# A nanobody against a Nitrospinota pyrophosphokinase

The surface this nanobody covers is largely hydrophobic, made up of a helix face edged with acidic side chains, nearby strands, and a loop with exposed backbone groups. It belongs to 2-amino-4-hydroxy-6-hydroxymethyldihydropteridine pyrophosphokinase, a folate biosynthesis enzyme, from Nitrospinota. All structures and binding changes described here are computed by a model rather than measured.

Target sequence: MSGHSVYIGIGSNVGNKIDNCIKGIDEIGKIKGSKIIFVSSFYKTEPISNINQDWFINCVVKIETDLTPYFLLSDLQDIEKRLGRKRHIKNGPRTIDLDILLYDNLIVNEDRLKIPHPEIHKRRFVLEPLAEIDENLIHPIIKKSISLLLNKVGKEQKVEPLWNWIKPDILLLKVQ

Starting nanobody: EVQLVESGGGLVQAGGSLRLSCVASGISSSLYAAAWYRQPPGNERDWVATILLDLTKYADSVKGRFTVSRDNAKNTLYLQMNSLEPEDTATYYCWDFSYDIWGQGTLVTVSS

Here is the predicted structure of the unmutated complex.
Amino acid sequence: MSGHSVYIGIGSNVGNKIDNCIKGIDEIGKIKGSKIIFVSSFYKTEPISNINQDWFINCVVKIETDLTPYFLLSDLQDIEKRLGRKRHIKNGPRTIDLDILLYDNLIVNEDRLKIPHPEIHKRRFVLEPLAEIDENLIHPIIKKSISLLLNKVGKEQKVEPLWNWIKPDILLLKVQ
Amino acid sequence: EVQLVESGGGLVQAGGSLRLSCVASGISSSLYAAAWYRQPPGNERDWVATILLDLTKYADSVKGRFTVSRDNAKNTLYLQMNSLEPEDTATYYCWDFSYDIWGQGTLVTVSS
């Protein structure tokens, strides 16, 4: 009955993307029965799709929560709507995306909810920040550590750290 | 346009205290992800402290002596500096991550 460890992916590719992600983190921390445990660095990531979209800002947060997976999903969806309501564009730019990546060692495979998130092992922009938080974390289906999964994913998509709040370094912010 | 203005610097004796302020104008949600840096005379800019929402982190050289905080109602970031040493002499800069902007700095001189 104690709190659950959950990892949430956060992304934005429209407007002030960094501010959008920060507002998303702030809203997640306000979810009743939940608290932020760790926030990864923010990453600038190349869009995967061939739509001529702007680059993404991505990060991952670790929370502890008393919520069940479906209640948490509902609250995350409400945050997405509140932060993105004025910019709803199908298949286009997104104000904020909030994805449950992992929830303890739970496996859920339902139409409305899949845990672990089915794309974790394919996405460098998820694996980089996740490894920053806990590289030894084991994917409950694949049975490999995040660090091993990160080593397997290709480097075709550019994923570059913008700000490492754990070890802030102004030089990293200026590499671009 | 977002602007950052630091204030509160000055001359202080070793062992003394100062509180620096960084006021953001032009946007109501700035300084949620922000940092203090300092540039000692003739040296490069060094990281001092970071705040991300309620999370804080400090350089080893200032841990236990400096405290960063934010007043959301005043859109102001603070750096409380206690037990100041001559090595703390520098121009102190506030930086906002969301907008990648810097203030113009405030000079702190700590005399022995």
């Amino acid at each position: 009955m104690s709190g659950h460890s959950v990892y949430i992916g956060i992304g934005s590719n429209v407007g002030n993307k960094i501010d959008n992600c920060i507002k998303g983190i702030d809203e997640i921390g306000k979810i009743k029965g939940s608290k932020i445990i760790f926030v990864s660095s923010f990453y600038k990531t190349e869009p995967i799709s061939n739509i001529n979209q702007d680059w993404f800002i991505n990060c991952v947060v670790k929370i502890e929560t008393d919520l069940t997976p479906y209640f948490l999903l509902s609250d995350l969806q409400d945050i997405e709507k509140r932060l993105g309501r004025k910019r709803h564009i199908k298949n286009g730019p997104r104000t904020i995306d909030l994805d449950i990546l992992l929830y303890d060692n739970l496996i859920v495979n339902e139409d409305r909810l899949k845990i672990p998130h089915p794309e974790i092992h394919k996405r460098r922009f998820v694996l980089e920040p996740l490894a920053e938080i806990d590289e030894n974390l084991i994917h409950p289906i694949i049975k490999k550590s995040i660090s091993l999964l990160l080593n397997k994913v290709g480097k075709e998509q550019k994923v570059e750290p913008l700000w490492n709040w754990i070890k802030p370094d102004i030089l990293l912010l200026k590499v671009q | 346009e977002v602007q950052l203005v630091e204030s509160g610097g000055g001359l202080v004796q070793a062992g003394g205290s100062l509180r620096l302020s960084c006021v953001a104008s032009g946007i109501s949600s700035s300084l949620y992800a922000a940092a203090w840096y300092r540039q000692p005379p003739g040296n490069e800019r060094d990281w001092v402290a970071t705040i991300l929402l309620d999370l804080t982190k400090y350089a080893d050289s200032v841990k236990g002596r400096f405290t960063v905080s934010r007043d959301n109602a005043k859109n102001t970031l603070y750096l409380q500096m206690n037990s100041l040493e001559p090595e703390d002499t520098a121009t102190y800069y506030c930086w906002d991550f969301s907008y990648d902007i810097w203030g113009q700095g405030t000079l702190v001189t700590v005399s022995s």

Numbering runs sequentially along each chain and follows no antibody scheme. In the starting complex, the binder's CDR1 loop sets Tyr32 and Ala33 against target Ile22. CDR2 stretches from the helix to target Trp165 and Ile166, while framework Trp47 meets target Pro168. In CDR3, Trp95 lies against target Trp163, and Phe97 sits among target Ile18, Phe42, Leu162 and Trp163.

Every mutation is in the binder. Each variant is made from, and compared with, the parent sequence, meaning the best design so far.

## The hydrophobic center and its rim

Were the binder to take on Ser29→Asp + Thr50→Trp + Tyr99→Ser, the predicted result would be a large loss of binding. In the parent, Thr50 fits against target Trp163, Trp165 and Pro168, while Ser29 and Tyr99 only graze the area around target Asp19. The variant cannot be placed reliably. Tryptophan may overfill the threonine's space, and the new aspartate may repel target Asp19, but the effects cannot be separated.

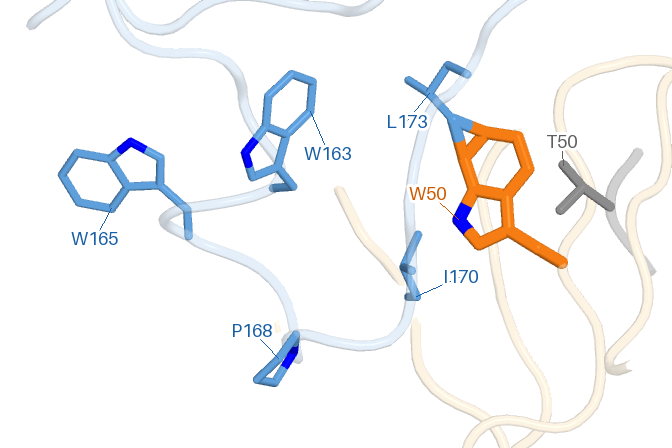
Thr50→Trp near target Trp163, Trp165 and Pro168, with the old side chain gray, the new one orange and target residues blue. Here and below, any dashes link polar atoms that lie close in one sampled model; only those that persist from model to model count as bonds in the text.

Our model estimates that Ala33→Val + Phe97→Leu greatly diminishes binding. Both original residues touch target Trp163, with Ala33 also meeting target Ile22, and no dependable binding mode emerges once they change. Both replacements are hydrophobic, which suggests that shape matters: valine may crowd a tight space, and leucine may fill less of the ring's site.

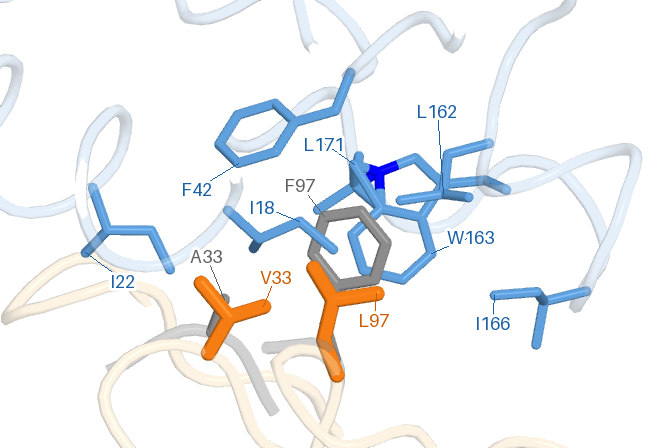
Ala33→Val + Phe97→Leu among target Ile18, Ile22, Phe42, Leu162 and Trp163.

The Ser29→Val + Ser98→Ala variant is predicted to associate more readily than the parent. Like the serine before it, Ala98 rests on target Asp19 and hydrogen-bonds to target Asn16 through its backbone, so the hydroxyl is dispensable. Position 29 gives up its glancing contact with target Asp19 and Lys23. These contacts do not explain the gain. Both mutations enter the parent sequence.

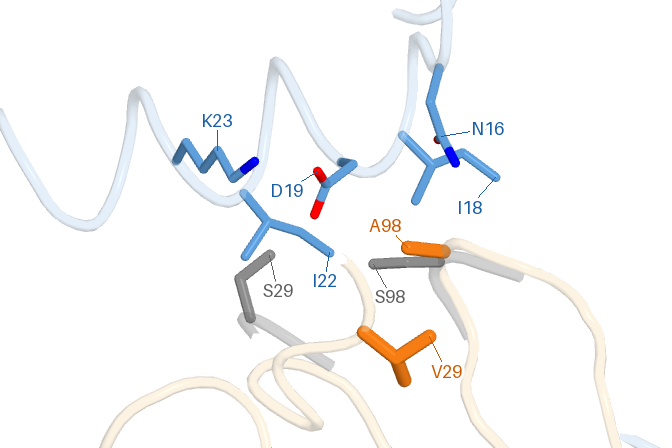
Ser29→Val + Ser98→Ala with target Asn16, Asp19 and Lys23.

For the binder carrying Phe97→Pro, modelled association is strongly disfavored relative to the parent. The phenyl ring reaches target Ile18, Phe42 and Leu162, whereas proline meets only target Trp163. The binder shifts, and a new contact between its Leu52 and target Ile22 does not compensate. Proline is probably too short for this pocket and may also distort CDR3.

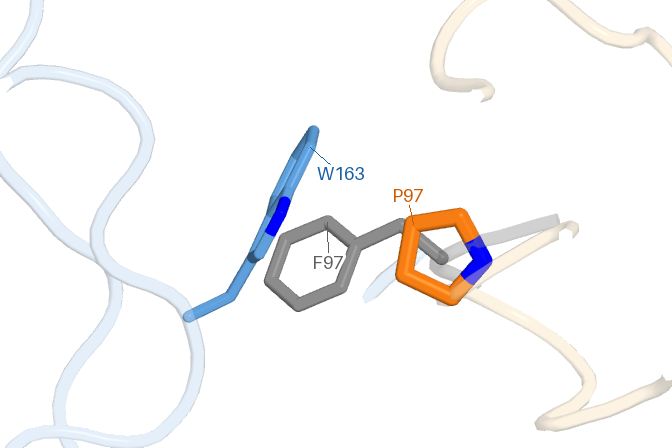
Phe97→Pro beside target Trp163, with the old binder laid onto the new pose.

## CDR2, from the helix to the target loop

Introducing Leu53→Trp + Leu55→Phe is expected to bring a large loss of binding. Leu53 lies against target Ile25 and Asp26, and Leu55 brushes target Val39. With aromatic rings at both positions, the model finds no convincing arrangement, perhaps because their combined bulk holds CDR2 off the surface.

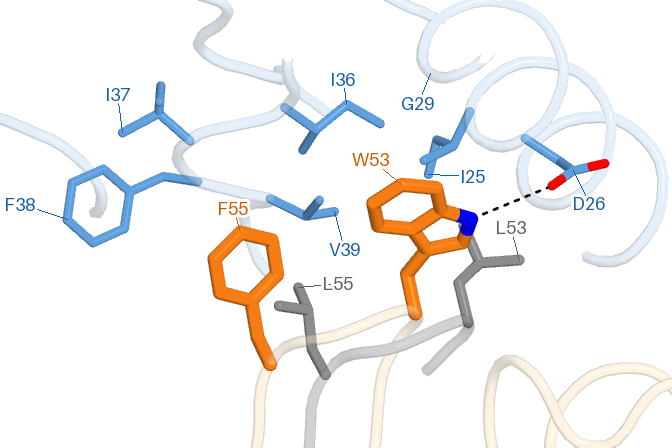
Leu53→Trp + Leu55→Phe near target Ile25, Asp26 and Val39.

The model estimates that Thr56→Glu sharply diminishes binding. Neither residue makes a lasting target contact, yet the binder moves: Trp47 leaves target Pro168, while Ala98 and Tyr99 settle against target Ile18 and Asp19, respectively. Local contacts offer no explanation, although the added charge or an altered loop shape could act indirectly.

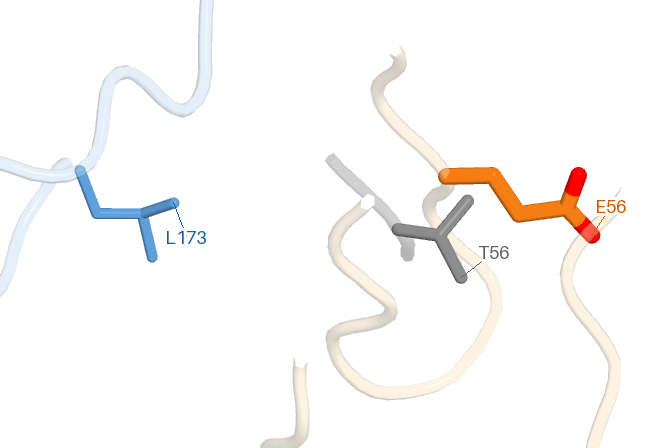
Thr56→Glu with target Leu173.

The Ser28→Trp + Thr50→Asn + Lys57→Ser variant associates more readily than the parent in the prediction. Although Thr50 and Lys57 touch the target in the starting complex, neither does so consistently in the current parent. Asn50 now lies against target Trp163 and Trp165 and hydrogen-bonds to the backbone of target Asn164 and Trp165. Ser57 touches target Trp165 and Ile166, bonding to the latter's backbone, and binder Leu52 gains target Phe42.

Position 28 loses its faint contact with target Asp19. Compact polar groups pairing with exposed backbone are therefore the likeliest explanation, though no mutation is tested alone. All three are carried forward.

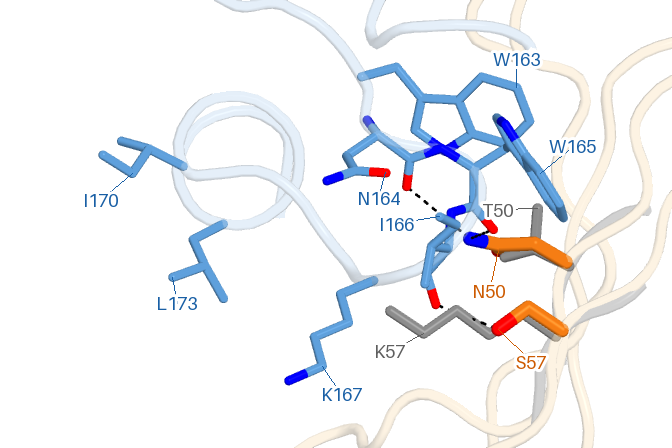
Thr50→Asn + Lys57→Ser along target Trp163, Asn164, Trp165 and Ile166.

For the binder carrying Leu53→Phe + Ser57→Thr + Tyr99→Phe, predicted association is disfavored. Phe53 adds target Ile22 to the leucine's contacts, position 99 moves from target Asn16 to Asp19, and binder Tyr32 gains target Asp26. However, Thr57 loses target Ile166, bonding instead to the backbone of target Trp165, and binder Leu52 loses target Trp163. Extra contact on the helix apparently fails to offset a poorer fit elsewhere.

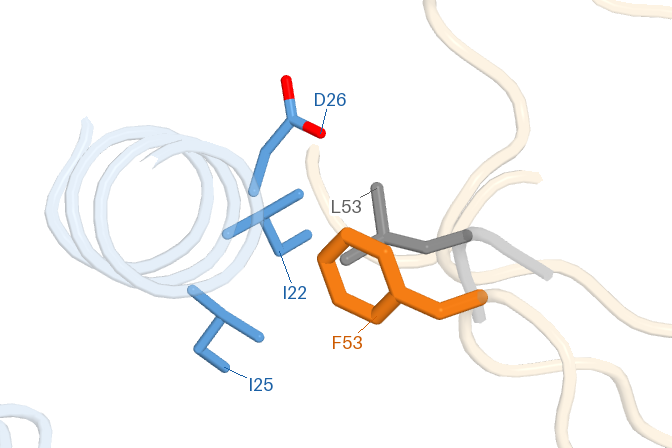
Leu53→Phe against target Ile22, Ile25 and Asp26.

Were the parent to acquire Leu52→Asn + Phe97→Leu + Tyr99→Lys, computed binding would fall steeply. Leu52 spans target Ile22, Val39, Phe42, Trp163 and Trp165, Phe97 fills the adjoining pocket, and Tyr99 touches target Asn16. The variant has no trustworthy placement. Burying a polar amide in the leucine's nonpolar site is plausibly costly, though the other mutations may share responsibility.

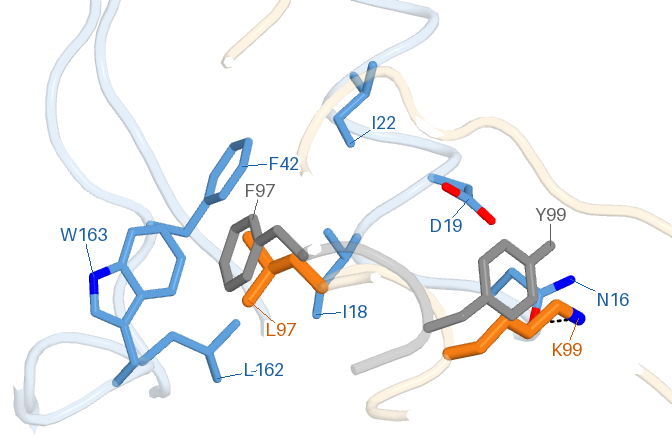
Phe97→Leu + Tyr99→Lys near target Asn16, Ile18, Phe42 and Trp163.

By our model's estimate, Asn50→Leu + Leu53→Met + Leu55→Ser greatly weakens binding. The resulting geometry is uncertain, but the parent suggests reasons. A leucine side chain cannot reproduce the hydrogen bonds from Asn50 to the target backbone, and serine offers little to replace Leu55 against target Val39 and Trp165. The effect of methionine beside target Ile25 and Asp26 remains unresolved.

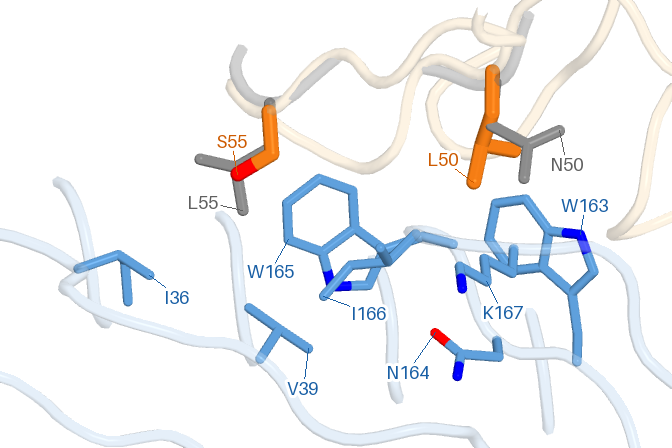
Asn50→Leu + Leu55→Ser near target Val39, Asn164 and Trp165, with the variant laid onto the earlier design's pose.

## Around target Trp163 and the helix face

The Trp95→Ile variant is predicted to associate far less readily than the parent. Trp95 rests on target Trp163, while isoleucine finds no stable partner. As the binder shifts, Trp47 loses target Pro168, and Asn50 loses both target Trp163 and its bond to the backbone of target Trp165. The large indole thus seems to position other parts of the interface.

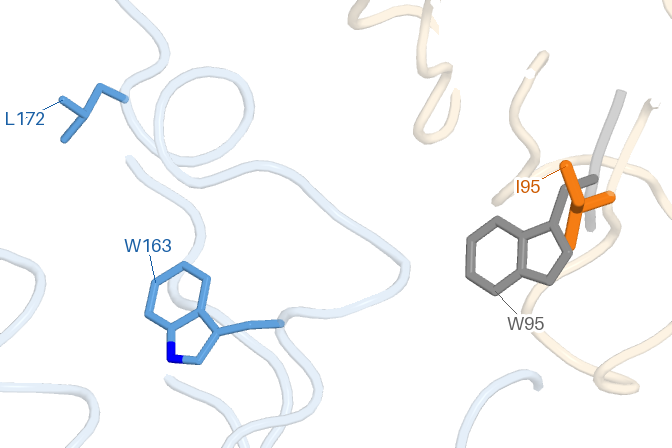
Trp95→Ile near target Trp163 and Leu172.

For the binder carrying Tyr32→Pro + Leu53→Phe, computed association is heavily disfavored. Position 32 retains target Ile22, and Phe53 again adds it. Yet the binder reorients, separating Leu52 from target Phe42 and Trp163 and loosening Ser57 from target Trp165. Both Phe53 variants lose the contact between Leu52 and target Trp163, so the ring may displace its neighbor, with proline possibly adding strain.

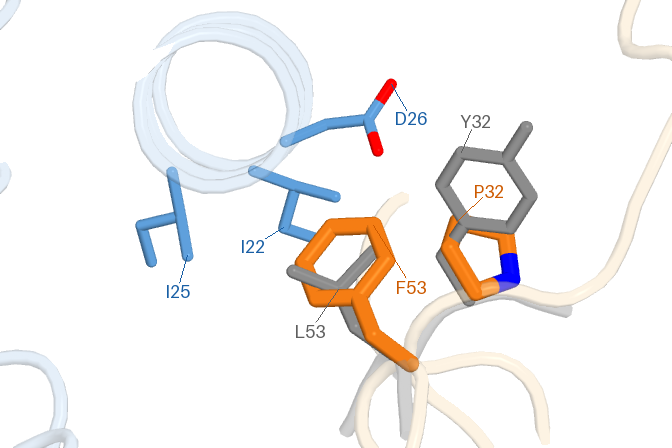
Tyr32→Pro + Leu53→Phe beside target Ile22, Ile25 and Asp26.

Were the binder to adopt Ala34→Met + Ala98→Thr, a large loss of binding would be expected. Position 34 loses its light touch on target Trp163. Thr98 meets target Ile18 in place of Asp19 and lacks the backbone bond to target Asn16. The binder moves, and Ala33, Trp47 and Leu52 lose target Ile22, Pro168 and Trp163, respectively. Added bulk at either alanine could be the cause.

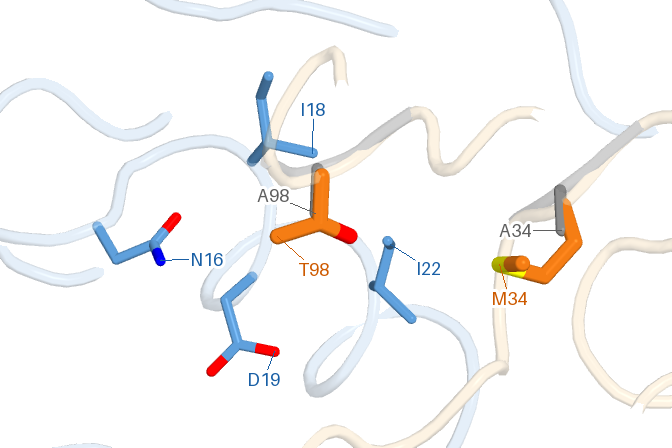
Ala34→Met + Ala98→Thr with target Asn16, Ile18, Asp19 and Ile22.

Our model estimates that Ser57→Met + Phe97→Ile severely reduces binding. Met57 still touches target Trp165 and Ile166 but lacks serine's hydrogen bond, and Ile97 keeps only target Trp163 from the pocket. Binder Asn50 also loses its bond to target Trp165, and Leu52 loses target Phe42. Hydrophobicity alone appears to replace neither the hydroxyl nor the ring.

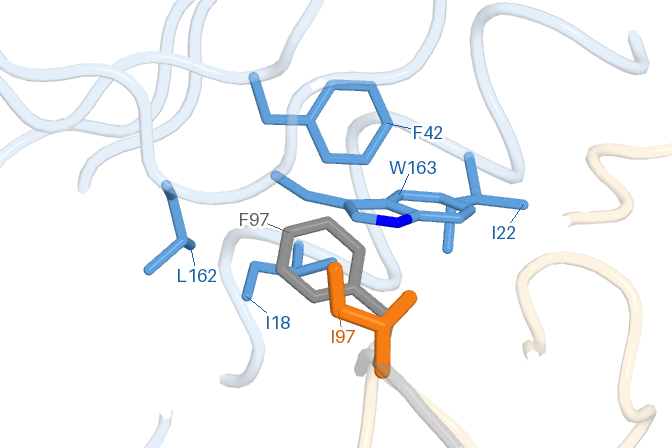
Phe97→Ile among target Ile18, Phe42, Leu162 and Trp163.

The Tyr32→Leu + Asn50→Thr + Phe97→Arg variant is modelled as associating far less readily than the parent. It alters the contact with target Ile22, removes the amide that bonds to the target loop, and puts a charge where the phenyl ring is buried. No reliable complex results. Arginine in a hydrophobic pocket is a likely liability, although its effect is not isolated.

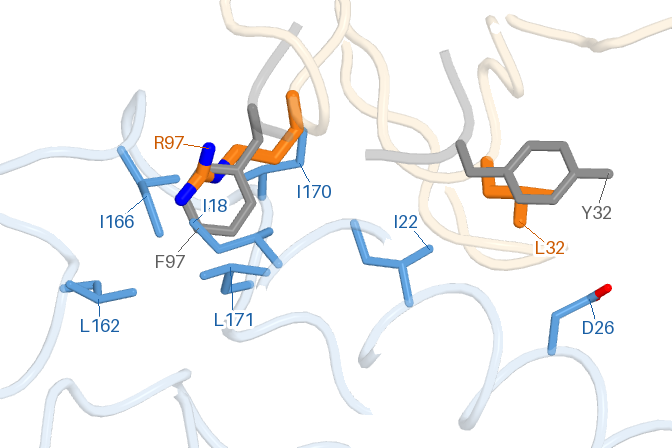
Tyr32→Leu + Phe97→Arg near target Ile18, Ile22, Asp26 and Leu162.

For the binder carrying Tyr32→Arg, predicted association is favored over the parent. Arginine preserves the contact with target Ile22 and adds a salt bridge to target Asp26. These residues lie one helical turn apart, a spacing that appears to suit a side chain with a nonpolar stem and a positive tip. The mutation joins the parent sequence.

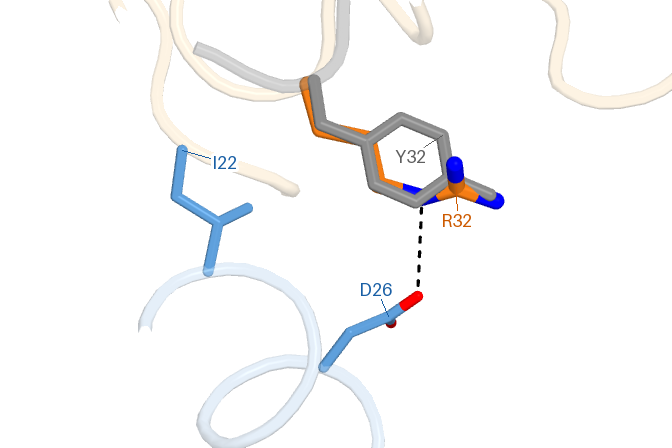
Tyr32→Arg beside target Ile22 and Asp26.

Were this parent to take on Trp95→Ile + Phe97→Ile, the predicted result would be a large loss of binding. Position 95 loses target Trp163, and position 97 leaves its pocket for target Trp165. In the shifted complex, binder Ala33 and Asn50 also part from target Trp163, and Asn50 loses its bond to target Trp165. This is consistent with the aromatic rings anchoring the binder's orientation.

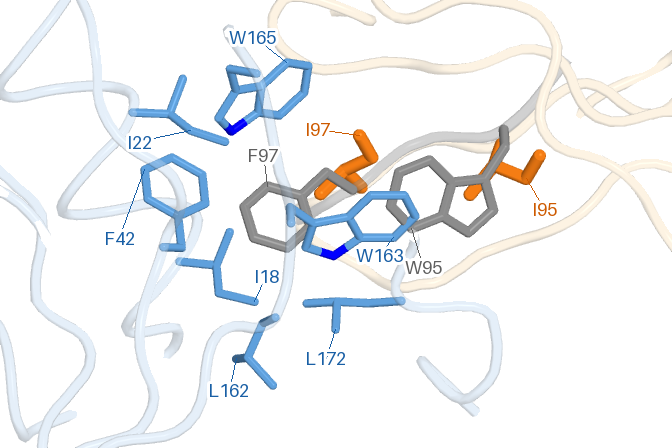
Trp95→Ile + Phe97→Ile with target Ile18, Phe42, Trp163 and Trp165.

## The interface as a whole

The best design carries Ser28→Trp + Ser29→Val + Tyr32→Arg + Thr50→Asn + Lys57→Ser + Ser98→Ala. It is predicted to bind far better than the starting nanobody, and its interface is modelled with confidence.

Final nanobody: EVQLVESGGGLVQAGGSLRLSCVASGIWVSLRAAAWYRQPPGNERDWVANILLDLTSYADSVKGRFTVSRDNAKNTLYLQMNSLEPEDTATYYCWDFAYDIWGQGTLVTVSS

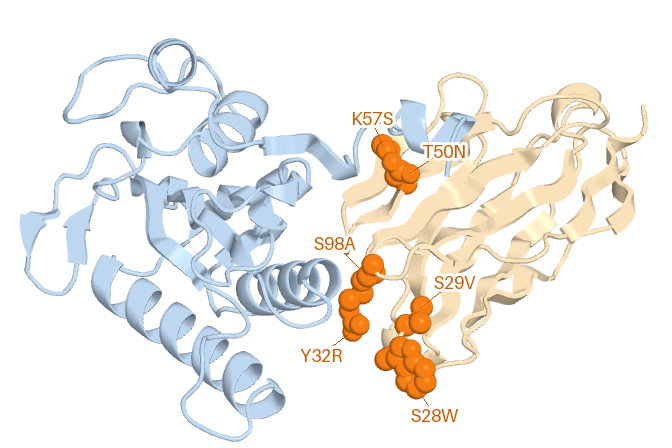
The final complex, with the target pale blue, the binder pale orange and side chains that differ from the start shown as orange spheres.

The predictions favor a closely fitted hydrophobic center. Binder Trp95 supplies a large ring against target Trp163, Phe97 fills the pocket that this tryptophan forms with target Ile18, Phe42 and Leu162, and Leu52 covers the adjoining patch. A small Ala33 and leucines at binder positions 53 and 55 complete the fit, although evidence for this alanine and all three leucines comes only from combined mutations.

Around that center, the model prefers specific polar partners: Asn50 and Ser57 for the backbone of target residues 164 to 166, and Arg32 for target Asp26. Alanine suffices at binder position 98, whose backbone bonds to target Asn16. Binder Trp28 and Val29 have no demonstrated role at the interface.

The predictions argue against shrinking the aromatic anchors, placing polar or charged groups in the hydrophobic center, enlarging snugly fitted residues, or making binder positions 50 and 57 nonpolar. Glutamate at binder position 56 is also disfavored despite making no steady contact, so even a peripheral mutation should be judged by how the whole binder sits afterward.